The starting design is a 122-residue nanobody that sits on a largely helical surface of its target, an HTH arsR-type domain-containing protein.

Target: MAKYFPATSEVFQALGDPTRCAIVSALGHGEQSVSALAAPFDMALPSFMKHLAVLERCGLIRTSKLGRTRTCELVPDGLTQAGQWLASQRAMWEKRSDRMANFVENLHVEEQTHGKRRRRS

Starting nanobody: QVQLQESGGGLVQPGGSLRLSCAASGFTFSEKFMYWVRQAPGEGREWVSVIDADGSMTYYADSVKGRFTIARDNVKNTLYLLMDSLKSDDTAVYYCAADRDPNNTDLEDDHWGQGTQVTVSS

Predicted complex (target, then binder):
Amino acid sequence: MAKYFPATSEVFQALGDPTRCAIVSALGHGEQSVSALAAPFDMALPSFMKHLAVLERCGLIRTSKLGRTRTCELVPDGLTQAGQWLASQRAMWEKRSDRMANFVENLHVEEQTHGKRRRRS
Amino acid sequence: QVQLQESGGGLVQPGGSLRLSCAASGFTFSEKFMYWVRQAPGEGREWVSVIDADGSMTYYADSVKGRFTIARDNVKNTLYLLMDSLKSDDTAVYYCAADRDPNNTDLEDDHWGQGTQVTVSS
Repeated sequence: MAKYFPATSEVFQALGDPTRCAIVSALGHGEQSVSALAAPFDMALPSFMKHLAVLERCGLIRTSKLGRTRTCELVPDGLTQAGQWLASQRAMWEKRSDRMANFVENLHVEEQTHGKRRRRS
Repeated sequence: QVQLQESGGGLVQPGGSLRLSCAASGFTFSEKFMYWVRQAPGEGREWVSVIDADGSMTYYADSVKGRFTIARDNVKNTLYLLMDSLKSDDTAVYYCAADRDPNNTDLEDDHWGQGTQVTVSS
């Protein structure tokens, strides 16, 4: 269990930056050369490379050399663990809310039942 | 202590070649992307080339593309810049730099060497 949290937390840390979110969104339209991907981001290339390094380290993207071309692409399963963690959290939060609602309903039923026993007595 | 030490600069004629080296210590070299920056007299710093941690990804500024080659040796912890077809406007101090914290995009906060002078003059 603990062994999976560093990878999930690294994904959330990576996506906690608007530039890295924009990079991931841009790659949602398909793979791109790193130069083409960098072009709309007005920053020095080493600064852009830091963003790519964070994304590649957490497994959201990979880069590859094919002949003379360097390409950057999304890793298809890169969001899977983070997405599953979020879904699990949402389910638990919803179940906790449902248990609170059921507790209130059960308390109301118990009051009605307790009141009926009082009236019989 | 992190140290980056450039060497291999010097005076060369136009059209000539030089190989710069950067010896690295004090950090896990194979985990860091590396880059070269140059600064000509009276000008700001200009990134020259970038190489990723395992050497699979290299990039060049348009001004040097096709003439310069960046390489790294992760066994010797050394970064290289092979400069061919040198021109007078390549004259600059060349700095080796290492990514320090990918979450900090201010390049001045990275690790930098002291620089090595390259002079291209007839």

Numbering is sequential along each chain, without an antibody scheme. The nanobody's CDR1, CDR2 and framework W47 cover the target's nonpolar patch of L45, P46 and M49, while CDR3 surrounds target K50. Every structure and binding effect described here is computed by a prediction model, not measured in a laboratory. Each round is compared with the reference, the best design so far.

## Round 1

Q: Binder L107 in CDR3 rests against target P46 and S47. What does L107R do?

A: The variant ranks far lower, and the model cannot place it reliably. A charged side chain probably suits the nonpolar proline ring poorly.

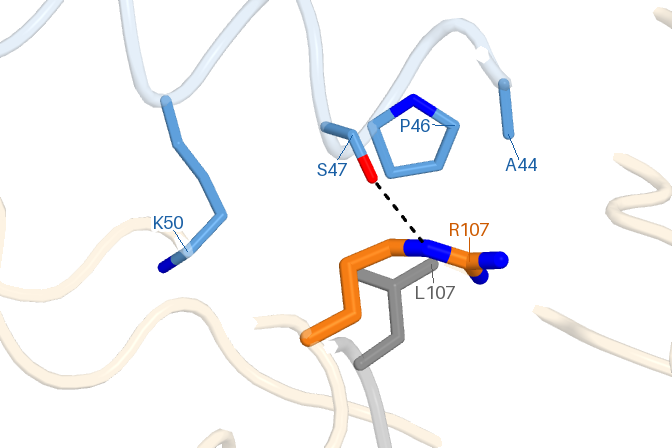
L107R, with the old side chain gray, the new one orange, and target A44, P46, S47 and K50 blue. These views use one predicted model apiece and draw its polar contacts as dashes; the text goes by what most predictions agree on, which may be fewer bonds.

## Round 2

Q: In the binder's CDR2, V50 touches target L45 and P46, and M57 touches target T63 and R70. How does V50K with M57D fare?

A: It ranks far lower, with no dependable pose. Charging two packing residues may be costly, though their effects cannot be separated.

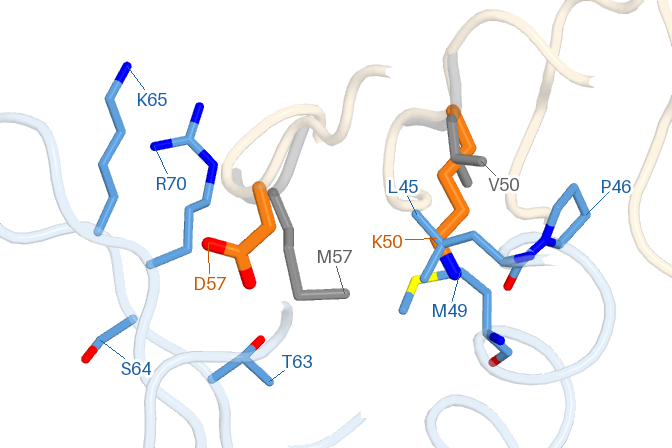
V50K and M57D, overlaid on the reference pose near target L45, P46, T63 and R70.

## Round 3

Q: Binder N103 grazes target Q13, R20 and V54, while L107 lies on target P46 and S47. What follows from N103T and L107K?

A: The pair ranks far lower. Its contacts are uncertain, but it shares a suspect with round 1: positive charge at 107.

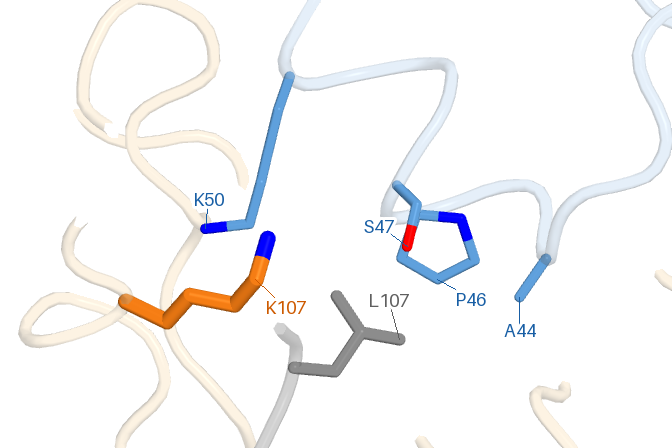
L107K, overlaid on the reference pose beside target P46 and S47.

## Round 4

Q: Binder Y35 leans on target P46, and N103 skirts target Q13, R20 and V54. What about Y35V with N103D?

A: This design ranks lower and has no clear placement. Valine may be too short to reach the proline, although N103D could also matter.

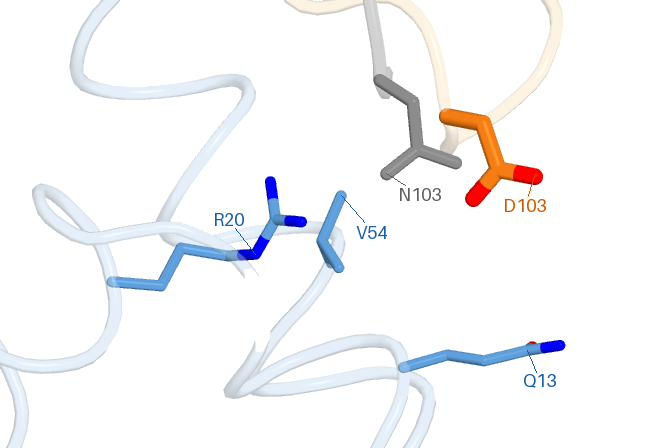
N103D near target Q13, R20 and V54.

## Round 5

Q: Binder Y35 meets target P46, T58 hydrogen-bonds to target R70, and the D101 backbone bonds to target K50. How do Y35H, T58A and D101L compare?

A: Together they rank far lower. No trustworthy pose shows why, but removing a hydroxyl near R70 and a negative charge near K50 could contribute.

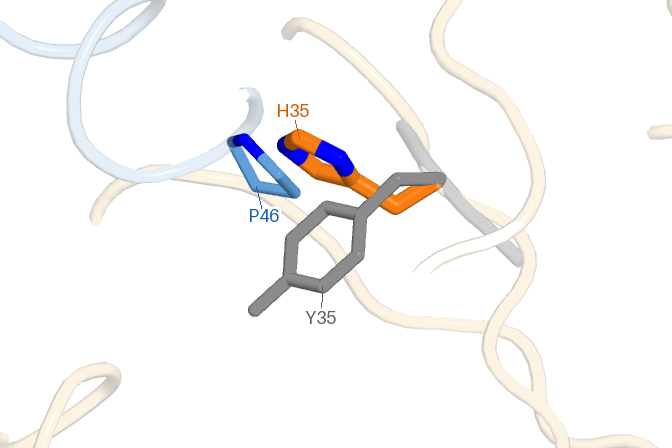
Y35H, overlaid on the reference pose beside target P46.

## Round 6

Q: Binder D99 forms a salt bridge with target K50. What is the effect of D99Y?

A: This single mutation ranks far lower and leaves the pose uncertain. The likely cause is that tyrosine adds bulk while removing a charge that balances the lysine.

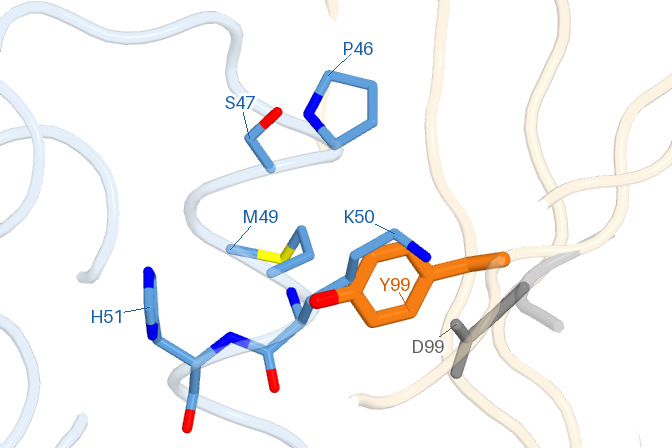
D99Y, overlaid on the reference pose near target P46, S47 and K50.

## Round 7

Q: Binder Y35 touches target P46, and D110 pairs with target K50. Binder T105 contacts target K50 and H51, with a backbone bond to S47. Where do Y35N, T105V and D110G land?

A: They rank far lower, without a settled pose. Losing the other salt bridge to K50 is one plausible reason.

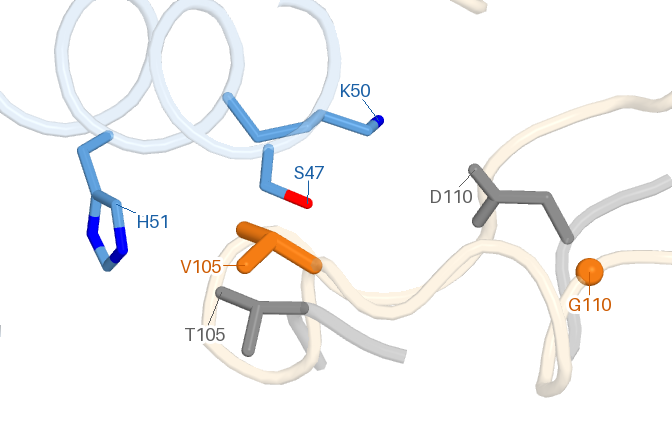
T105V and D110G with target S47, K50 and H51.

## Round 8

Q: Binder D99 pairs with target K50, which binder R100 only brushes. What if D99R and R100E swap their charges?

A: The swap ranks far lower. Its geometry is unresolved, but R99 would probably repel K50, suggesting that the acid's exact location matters.

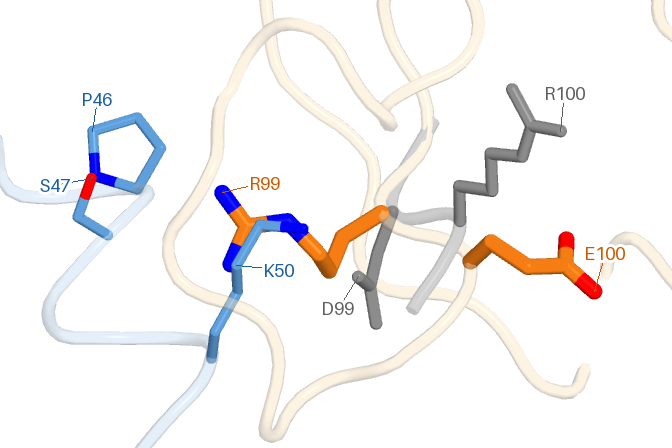
D99R and R100E, overlaid on the reference pose near target P46, S47 and K50.

## Round 9

Q: Binder M57 contacts target T63 and R70, Y59 covers target V34, L45 and M49, and L107 meets target P46 and S47. What comes of M57F, Y59I and L107R?

A: The trio ranks far lower and cannot be placed with confidence. L107R alone causes a large drop, so little can be inferred about the other two.

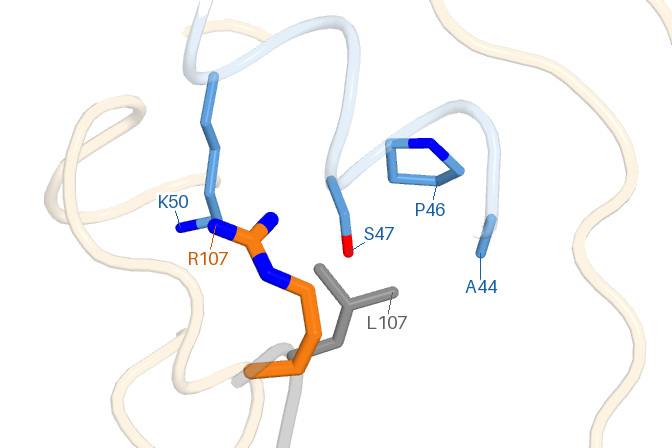
L107R, overlaid on the reference pose near target A44, P46, S47 and K50.

## Round 10

Q: Binder Y35 and V50 share target P46, V50 also reaches target L45, and S56 lightly touches target K65 and R70. How do Y35M, V50W and S56V do?

A: The result ranks lower, with no reliable contacts to inspect. Tryptophan may crowd the proline, but no variant isolates it.

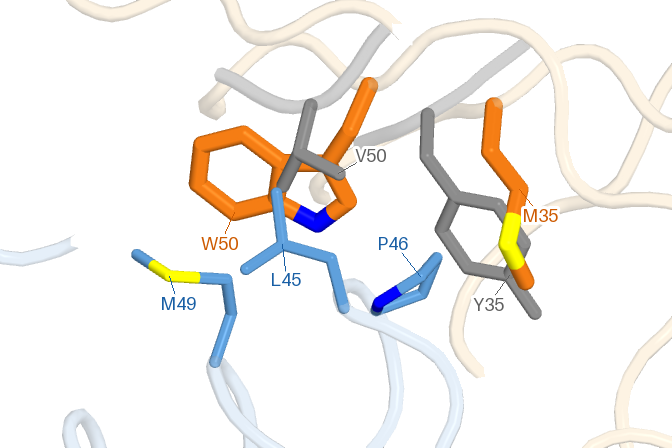
V50W and Y35M with target L45, P46 and M49.

## Round 11

Q: Binder Y59 lies over target V34, L45 and M49, the D101 backbone bonds to target K50, and N103 grazes target Q13, R20 and V54. What happens with Y59L, D101Y and N103V?

A: They rank lower, so the starting design remains the reference. The pose is too uncertain to explain the drop.

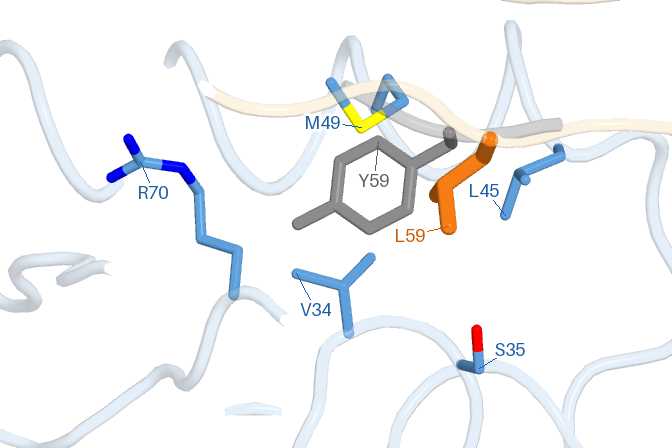
Y59L with target V34, L45, M49 and R70.

## Round 12

Q: Binder V50 sits against target L45 and P46. What does V50A change?

A: It ranks higher and becomes the reference. A50 makes no consistent target contact, but binder D54 gains a salt bridge and S56 a hydrogen bond, both with target K65. The smaller side chain may let CDR2 settle differently.

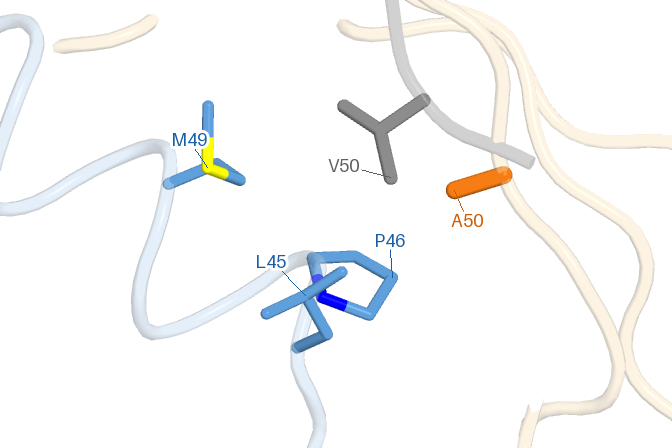
V50A with target L45, P46 and M49.

## Round 13

Q: In this reference, binder F33 touches target P46 and M49, while A50 and T58 have no lasting contact. How does the combination F33L, A50V and T58I fare?

A: It ranks higher, and all three carry forward, including the return to valine. L33 keeps target M49, V50 meets P46 and M49, and I58 has no regular partner. Binder M57, D99 and T105 gain packing against target M49, K50 and S47 respectively, while the contacts with target K65 disappear.

Closer packing around M49 may account for the gain. Since alanine outranks valine in round 12, either the preference at 50 depends on its neighbours or the other mutations outweigh a cost.

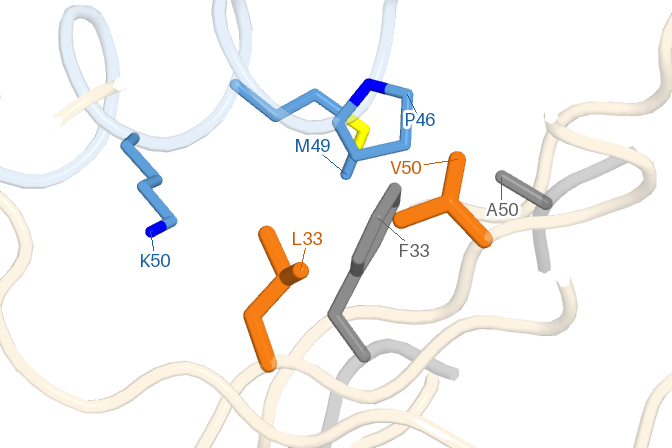
F33L and A50V with target P46, M49 and K50.

## Round 14

Q: Binder D52 scarcely reaches target M49. Binder T105 rests on target S47 and H51, with a backbone bond to S47. What do D52W and T105E bring?

A: The pair ranks higher and is kept. W52 hydrogen-bonds to the backbone of target M49 and spreads over M49, L52, A53 and E56. E105 retains the backbone bond, touches target M43 and hydrogen-bonds to T19 and H51. Binder L33 also gains target K50, while W47 loses target A44.

Both the broad ring and the longer polar side chain plausibly help, but neither is tested alone.

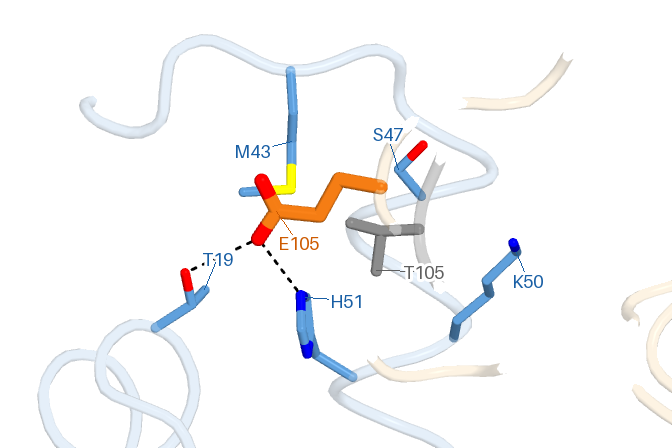
T105E with target T19, M43, S47 and H51.

## Round 15

Q: Binder Y59 covers target V34, L45 and M49, and L107 touches target P46 and S47. Where do Y59M and L107M leave the design?

A: It ranks higher and replaces the reference. M59 keeps the tyrosine's partners and adds target R70. M107 lies against target A44 and P46, and binder E105 stops packing against target S47. Flexible methionines may follow these surfaces better while staying nonpolar, though each one's share is unknown.

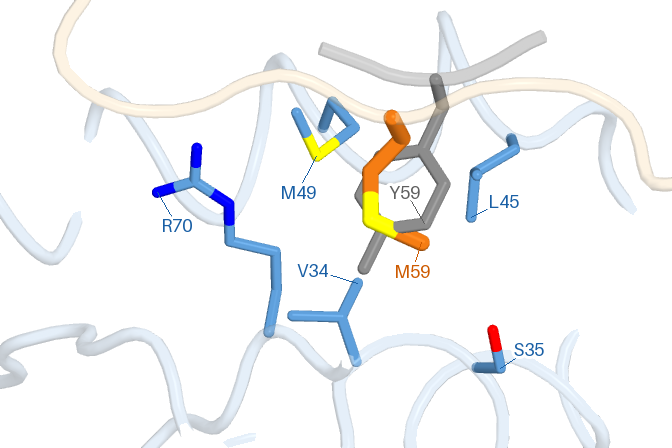
Y59M with target V34, L45, M49 and R70.

## The best design and what the target wants

The round 15 design is the overall best and ranks far higher than the start. It carries F33L, D52W, T58I, Y59M, T105E and L107M.

Final nanobody: QVQLQESGGGLVQPGGSLRLSCAASGFTFSEKLMYWVRQAPGEGREWVSVIWADGSMIMYADSVKGRFTIARDNVKNTLYLLMDSLKSDDTAVYYCAADRDPNNEDMEDDHWGQGTQVTVSS

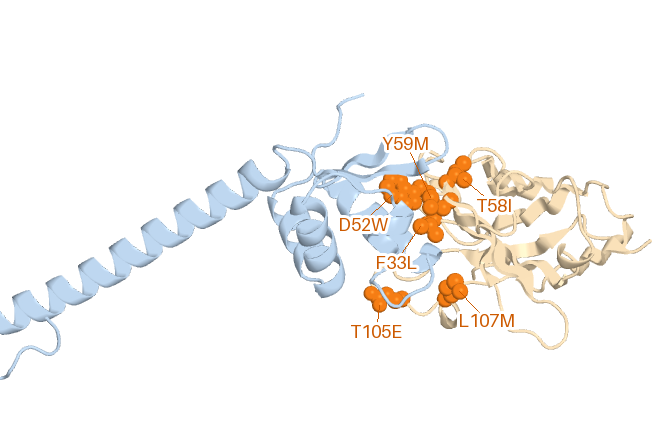
The final complex, with the target pale blue, the binder pale orange and side chains that differ from the start as orange spheres.

The predictions favor uncharged packing around target L45, P46 and M49, supplied by binder L33, Y35, W47, V50, M57, M59 and M107, with W52 extending the cover along the helix. Position 50 appears to suit a small side chain, alanine or valine.

They also favor acids at binder 99 and 110 to pair with target K50, with the most direct evidence for D99. Binder E105 adds modelled hydrogen bonds to target T19 and H51, although it lies near the like charge of target D17.

For predicted binding, the clearest things to avoid are a positive charge at binder 107 and the loss of D99. Designs with lysine or tryptophan at 50, or without Y35, also rank lower, though those changes are only tested alongside other mutations.